Edits to a nanobody against RlpA

The target was the endolytic peptidoglycan transglycosylase RlpA from Pseudomonadota.

Target sequence: MIVRAITVACVAFWLASAKGDAAGSCQRGVASFYGRWHHGKRTASGAPFDMNASTAASIRLPLGTMVLVTNLANGRSEVVRINDRGPYVRGRIIDLSQGTARRLGFEQAGLATVTVCVIRKAAAER

Starting nanobody, numbered sequentially along the chain: QVQLVESGGGLVQAGGSLRLSCAASGSISNILMTGWYRQAPGKQRELVAAIINDGRIYYADSVKGRFTLSRDNAKNTVYLQMNSLKPEDTAVYYCNVIRGGQYWGQGTQVTVSS

Predicted complex (target, then binder):
Amino acid sequence: MIVRAITVACVAFWLASAKGDAAGSCQRGVASFYGRWHHGKRTASGAPFDMNASTAASIRLPLGTMVLVTNLANGRSEVVRINDRGPYVRGRIIDLSQGTARRLGFEQAGLATVTVCVIRKAAAER
Amino acid sequence: QVQLVESGGGLVQAGGSLRLSCAASGSISNILMTGWYRQAPGKQRELVAAIINDGRIYYADSVKGRFTLSRDNAKNTVYLQMNSLKPEDTAVYYCNVIRGGQYWGQGTQVTVSS
């Protein structure tokens, strides 16, 4: 009986070395914001929250990650730094500073469908 | 779909200059960001400079004052003028475009010798 073990289906073990998810990843989802009542309180990064700065909270992204956030309704974009944790609400992928939400044009609406694209990994794994 | 072609890389002595070009073609309406990344051997790809759709330009701290990003909308081309080059600027430089997703060029080698 002839046994041919010629074809190896698992040709592409793109193992560990392809950790390039930082610069290549984009996620679509719902954004909200937080502002005045949190202003000056400590973020997960340890820095005080500044509602006017270009910053955001994320569950998944490391603190210090830089992302491009785009409001899909109007095409406006903002570069923000992840400096906090949350939101802990199903279906919501990011909470922006109130100033960022204003500049993206959804402060009055309260929510927006956005894309979040990693443009720079955190400098230190914190 | 977006195609990106980089050019202008090469070998240069420290203190010298190079100008990189990134020409975009294909489905290039609604580009949100165009930028340059670089990757040195054994290091992670890092953002060098980017221009977002409202014209704001972002530079990495390591290149501020030495590198200048500019855009020619008529040619759908972004330029990176690199002055005062240092050996630590040696890397493969990649053009990047964000339009719904991210698109990458093939890369152009920049080598700065002492």

All structures and binding effects were computed rather than measured.

1. The first mutant was L32R, in CDR1, where the leucine lay against target T70. The edit was predicted to improve binding and became the running best. Arginine kept the T70 contact and added a hydrogen bond to the backbone of target G75, which suggested that a polar group suited this spot.

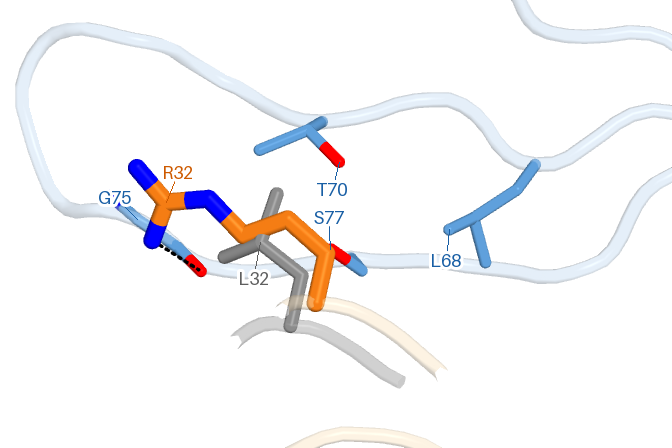
L32R near target L68, T70, G75 and S77, with the old side chain in gray, the new one in orange and target residues in blue. Dashes in these pictures mark polar contacts in a single prediction; the text follows the consensus of the predictions, so the two can differ.

2. I52S replaced a CDR2 isoleucine that only grazed target L68, S77 and V79. Predicted affinity decreased sharply. The serine found no lasting partner and the pose shifted. Binder N53 and R56 lost their hydrogen bonds to the target backbone, and R56 its salt bridge to target E78; new contacts from binder Y58, Y59 and W104 did not compensate. In this version of the loop, isoleucine probably helped position its neighbors.

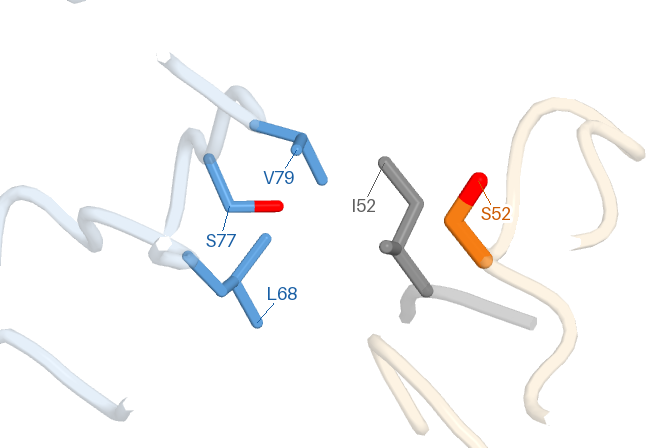
I52S beside target L68, S77 and V79.

3. R56H changed the CDR2 arginine that hydrogen-bonded to the backbone of target S77 and paired with target E78. This was predicted to impair binding. The nanobody adopted another pose, with histidine bonded to the backbone of target I119 and resting against target R120. Shorter and mostly uncharged, it presumably could not maintain the link to E78.

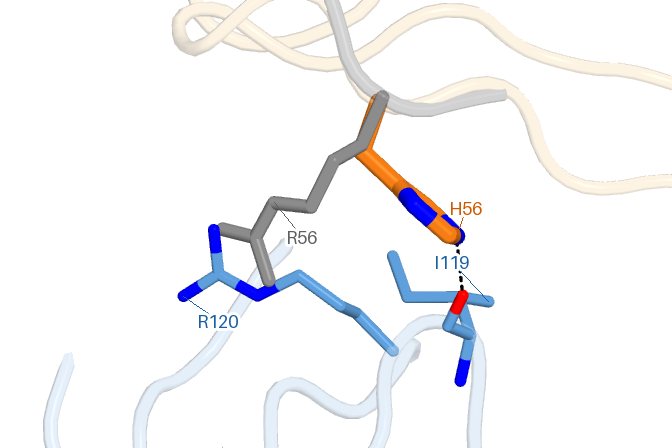
R56H with target I119 and R120, the old binder superposed on the new pose.

4. In CDR3, G101A added a methyl group to a residue in faint contact with target C26. The edit was predicted to be tolerated, with no gain, and was not kept. Alanine touched C26 just as lightly, so there seemed to be room for the methyl but little for it to do.

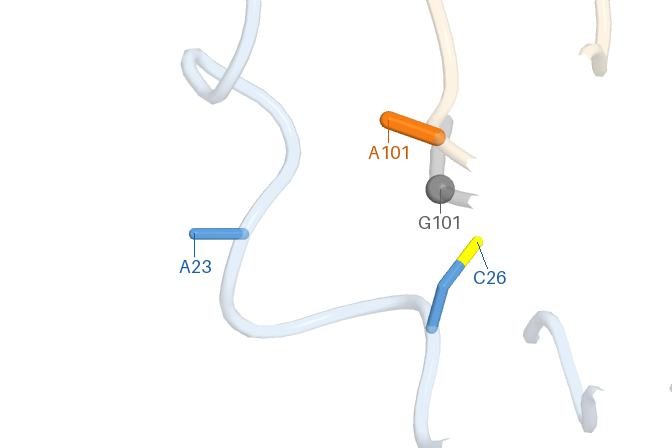
G101A near target A23 and C26.

5. G100P altered the neighboring glycine, which also brushed target C26. The predicted effect was negative. Proline made no stable contact, although binder R32 gained a hydrogen bond to target T115. The contacts explained little; the rigid ring may have restricted a backbone shape that CDR3 needed.

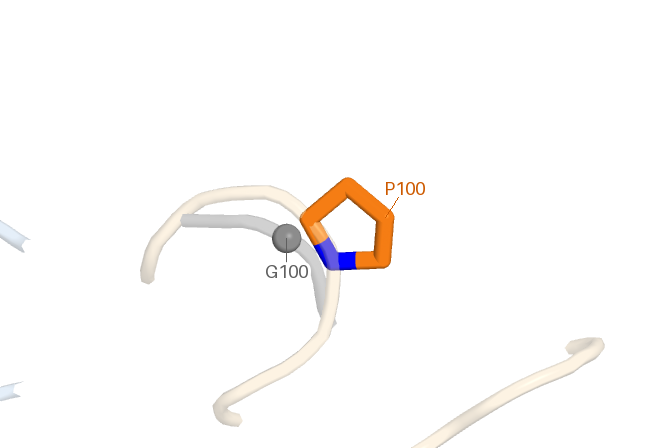
G100P, with the old binder superposed on the new pose and no target residue close enough to draw.

6. Q102F replaced a CDR3 glutamine that sat against target C26 and hydrogen-bonded to the backbone of target V118. Predicted affinity increased, and the running best now carried L32R/Q102F. The hydrogen bond was gone, but the ring covered target G24, C26, C117 and I119. Burying this largely nonpolar patch was probably worth more than the polar contact it displaced.

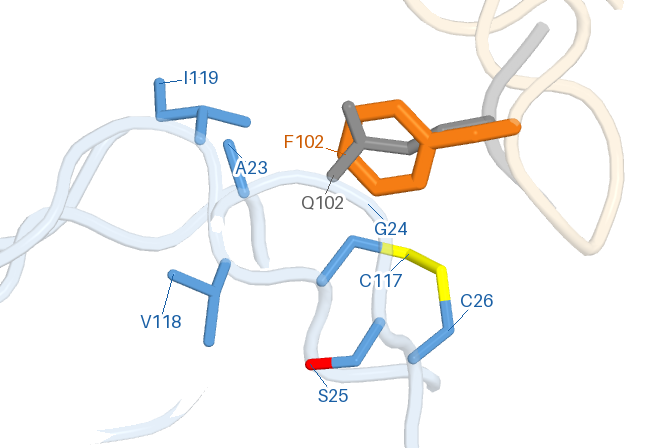
Q102F among target A23, G24, S25, C26, C117, V118 and I119.

7. D54T removed the charge from a CDR2 residue that skimmed target S77. Predicted affinity was essentially unchanged, and the edit was set aside. Threonine remained at the margin. Around it, the hydrogen bond to the S77 backbone passed from binder R56 to N53, binder I52 settled against target L68 and binder R32 reached target T115, while binder Y37 left target A23. These exchanges apparently balanced out.

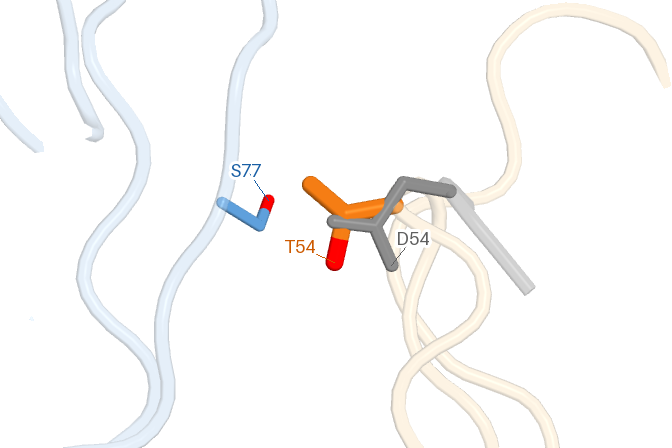
D54T beside target S77.

8. I52S was tried again, now alongside F102, with the isoleucine still lightly touching target L68, S77 and V79. The mutant was expected to reduce affinity. Serine again had no firm partner, and binder N53 and R56 lost the same bonds as before, though binder M33 gained contact with L68. This supported the idea that I52 helped hold the existing CDR2 arrangement.

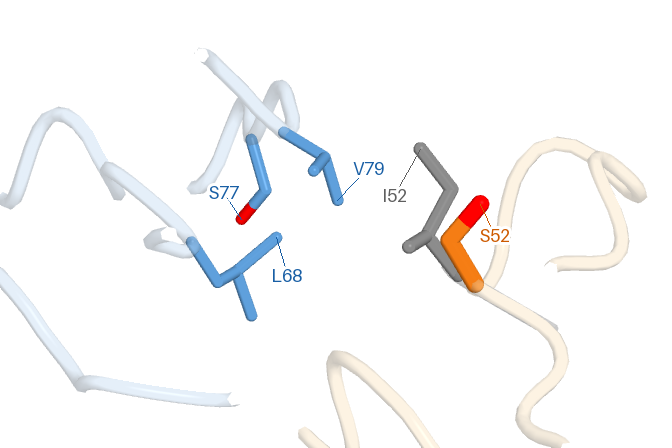
I52S near target L68, S77 and V79.

9. F102E put an acid in place of the ring covering target G24, C26, C117 and I119. It was predicted to be severely damaging, and the complex could not be modelled reliably. With no new contacts to inspect, the likeliest explanation was the loss of nonpolar packing together with the cost of burying a charge there.

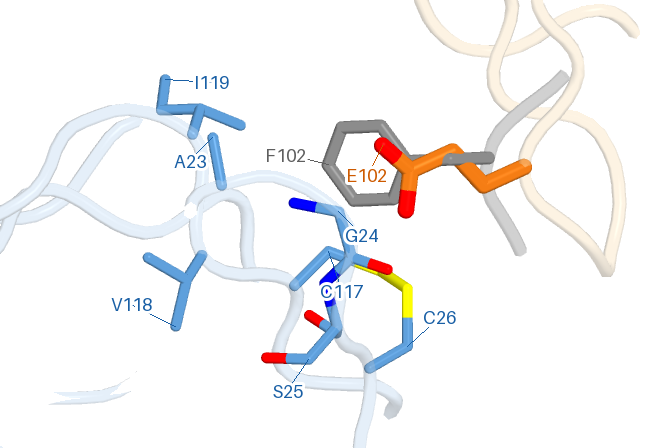
F102E superposed on the earlier design's pose, with target A23 to C26 and C117 to I119.

10. R32E/R56S/G101R changed all three CDRs. R32 had contacted target T70 and the G75 backbone, R56 had held target E78 and the S77 backbone, and G101 had grazed target C26. Predicted affinity fell steeply, and no trustworthy binding mode emerged. Both arginines' interactions were removed while a bulky residue entered CDR3, so the loss could not be assigned to any one edit.

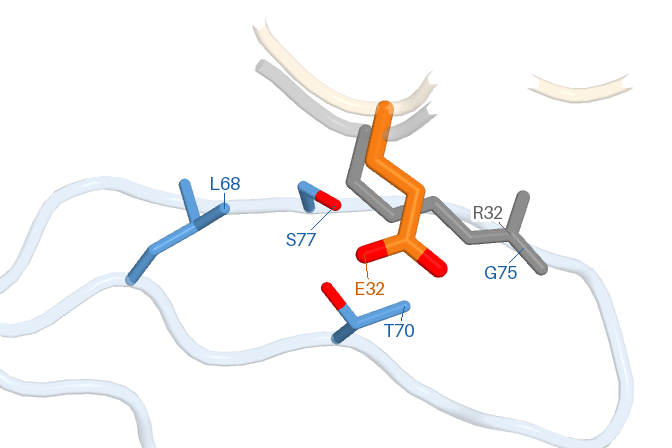
R32E superposed on the earlier design's pose, with target L68, T70, G75 and S77.

11. Y58F removed the hydroxyl from a CDR2 tyrosine that, in the running best, leaned on target V79. The predicted effect was neutral, and the tyrosine stayed. Phenylalanine made the same contact, suggesting that the ring was what mattered in this pose.

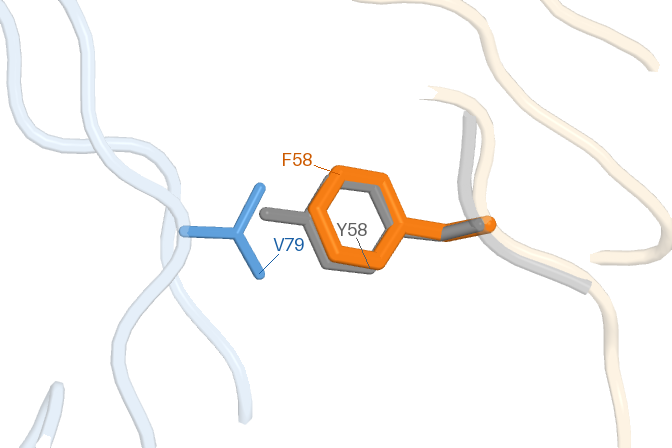
Y58F beside target V79.

12. N30G deleted a CDR1 side chain that had no consistent contact with the target. Binding was predicted to be about the same, and the edit was not carried forward. Glycine made no contact either, as would fit a position outside the interface.

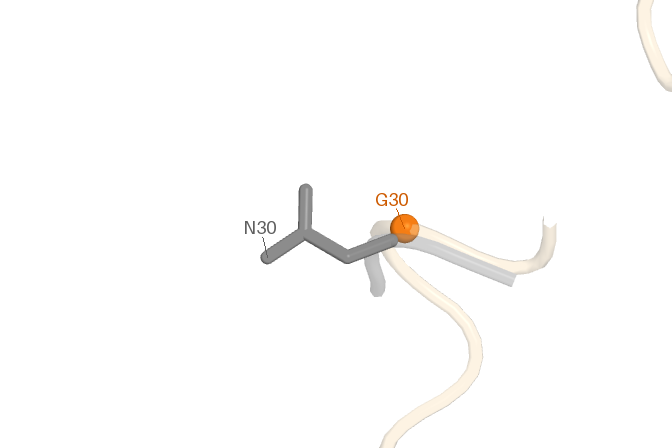
N30G, with no target residue close enough to draw.

13. I52V/G100A/F102L combined three modest changes in size. I52 had brushed target L68, S77 and V79, G100 had brushed target C26, and F102 had covered target G24, C26, C117 and I119. The mutant was predicted to impair binding greatly. In a different pose, valine only skimmed target L68 and S77, alanine skimmed target L72, and leucine met target C26 and T115. Giving up the ring's contacts with C117 and I119 may have contributed, but the edits were not separated.

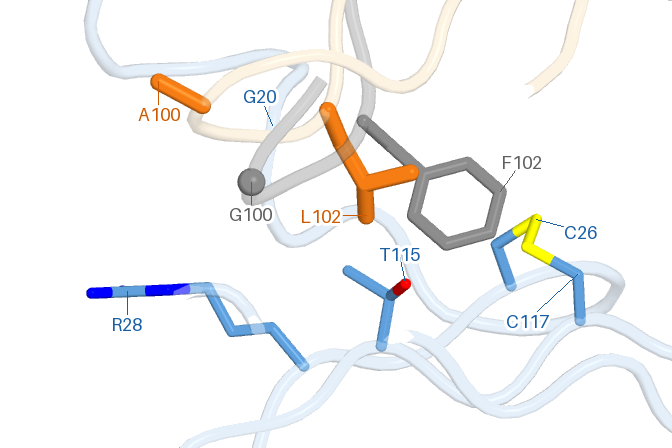
F102L and G100A with target G20, C26, R28, T115 and C117, the old binder superposed on the new pose.

14. R32E/R56S/Y58F altered the residues contacting target T70 and G75, S77 and E78, and V79, respectively. The predicted effect was strongly negative. The nanobody docked differently: E32 lay against target M66 and formed a salt bridge with target R81, F58 moved to target L68, and S56 had no steady partner. Since Y58F alone had been neutral, suspicion fell on the two arginine replacements, which this mutant shared with mutant 10.

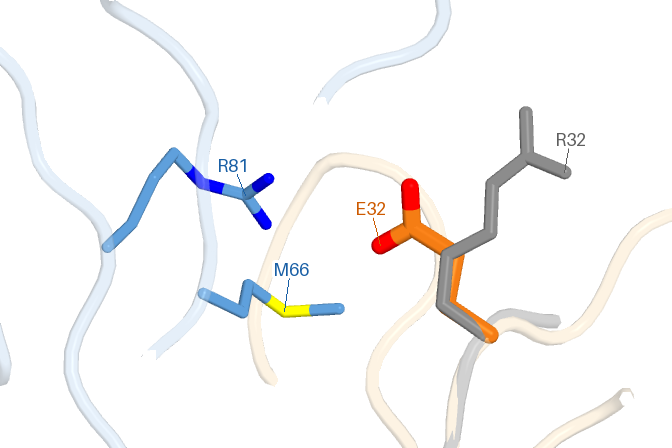
R32E with target M66 and R81, the old binder superposed on the new pose.

15. R32T shortened the side chain that touched target T70 and bonded to the backbone of target G75. It was predicted to be tolerated without benefit, so arginine was retained. Threonine made only glancing contact with target L68, T70 and S77. Neither the positive charge nor the G75 bond therefore seemed essential, and that bond was a doubtful explanation for the earlier gain over leucine.

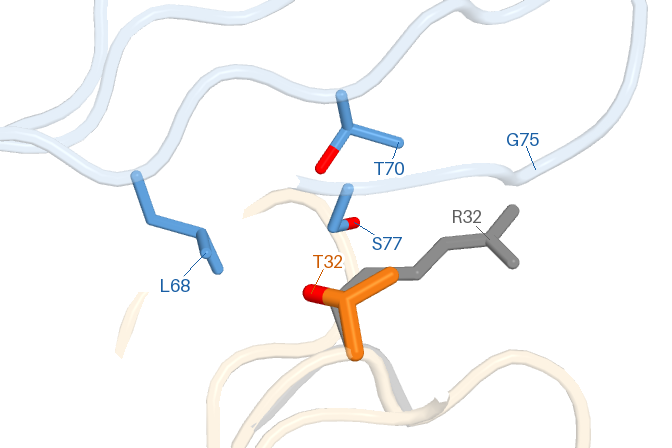
R32T near target L68, T70, G75 and S77.

16. M33V replaced the CDR1 methionine resting on target I119. This was expected to reduce affinity drastically, and the model gave no dependable placement of the nanobody. Valine is also hydrophobic, but short and branched next to the backbone, so methionine's reach and flexibility were probably what suited the site.

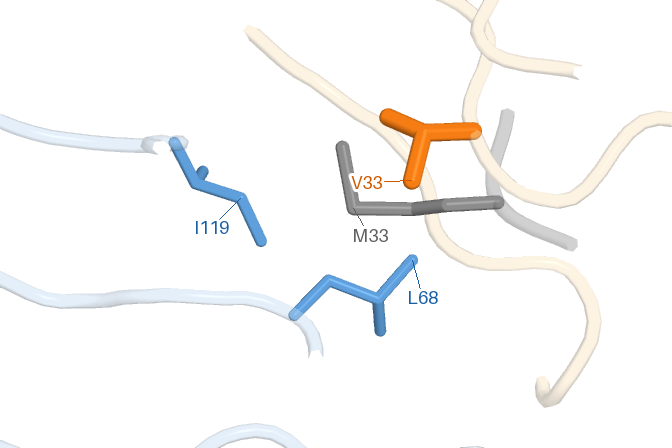
M33V near target L68 and I119.

17. R56L put a nonpolar residue in place of the arginine bound to target E78 and the S77 backbone. A large decrease in affinity was predicted. Leucine did not engage the target, and binder N53 lost its bond to the target G75 backbone, although binder I52 gained contact with target V79. Leucine could offer neither charge nor side-chain hydrogen bonds to this polar stretch, which likely loosened the loop.

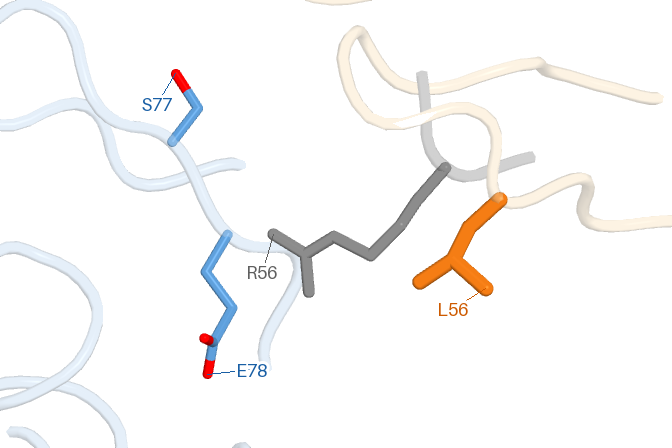
R56L near target S77 and E78.

18. I52S/D54T/R56S changed CDR2 at three positions. I52 had grazed target L68, S77 and V79, D54 had grazed S77, and R56 had bound the S77 backbone and target E78. The combination was predicted to be advantageous and became the running best. S52 hydrogen-bonded to the S77 backbone and lay against E78. T54 nestled against target R76 and S77, forming a main-chain hydrogen bond with S77, a further bond to that backbone and one to E78. S56 contacted E78 and V79 and bonded to the V79 backbone. Binder N53 also gained R76 and the S77 backbone, and binder M33 gained target L68. The losses were binder Q44's bond to target K121, I98's contact with target C117 and F102's with target C26. Small hydroxyl-bearing residues probably let the loop lie close along the target strand. The effect looked cooperative: alone, I52S had been predicted to be damaging and D54T neutral, while R56S was never tested singly.

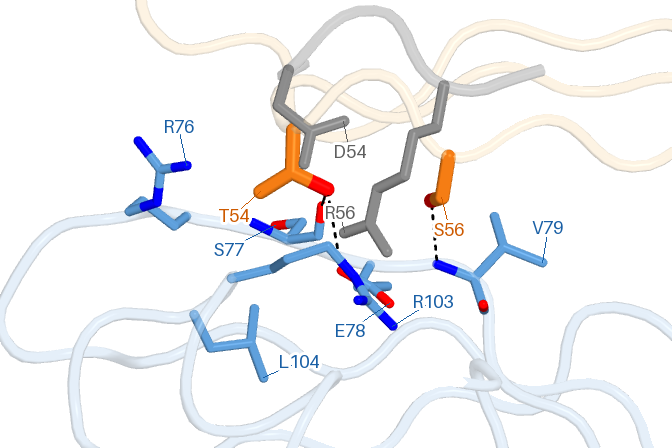
D54T and R56S with target R76, S77, E78, V79, R103 and L104, the old binder superposed on the new pose.

The best design overall carried L32R/I52S/D54T/R56S/Q102F. It was predicted to bind far better than the starting nanobody, and its interface was modelled with confidence.

Final sequence: QVQLVESGGGLVQAGGSLRLSCAASGSISNIRMTGWYRQAPGKQRELVAAISNTGSIYYADSVKGRFTLSRDNAKNTVYLQMNSLKPEDTAVYYCNVIRGGFYWGQGTQVTVSS

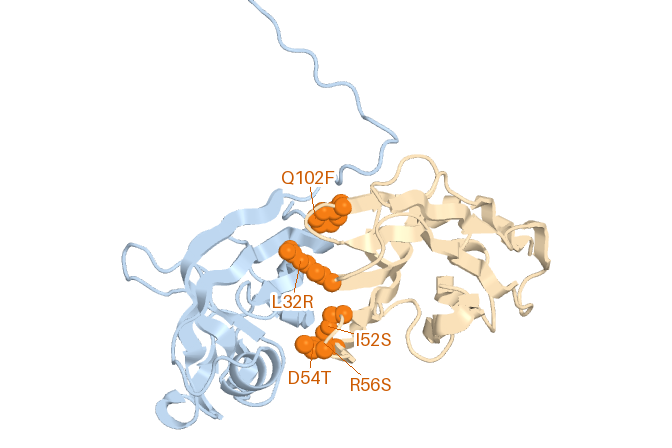
The whole final complex, with the target in pale blue, the binder in pale orange and the side chains that differ from the start as orange spheres.

The predictions favored a binder that combined hydrogen bonding along target G75 to V79 with nonpolar packing on target L68, C117 and I119. Along that strand, the preferred solution was a set of small polar CDR2 residues, S52, N53, T54 and S56, bonding mainly to the backbone. The alternative built on binder I52 and R56 was less favorable and fared poorly when either was replaced alone, so these positions were best changed together.

On the nonpolar surface, the predictions favored an aromatic ring at binder position 102 and the long, flexible M33, supported by binder I98 on target L68. In the framework, binder Y37 bonded to the backbone of target I119 and binder L47 lay against target I119 and R120. Binder Y58 finished against target M66 and R120, with a hydrogen bond to the latter, so its hydroxyl may have mattered more in the final pose than when it was tested. Binder position 32, beside target T70, accepted arginine or threonine. The edits to avoid were an acid at binder position 102, valine at 33, proline at 100 and leucine or histidine at 56; glutamate at 32 was also suspect, though it appeared only in combinations.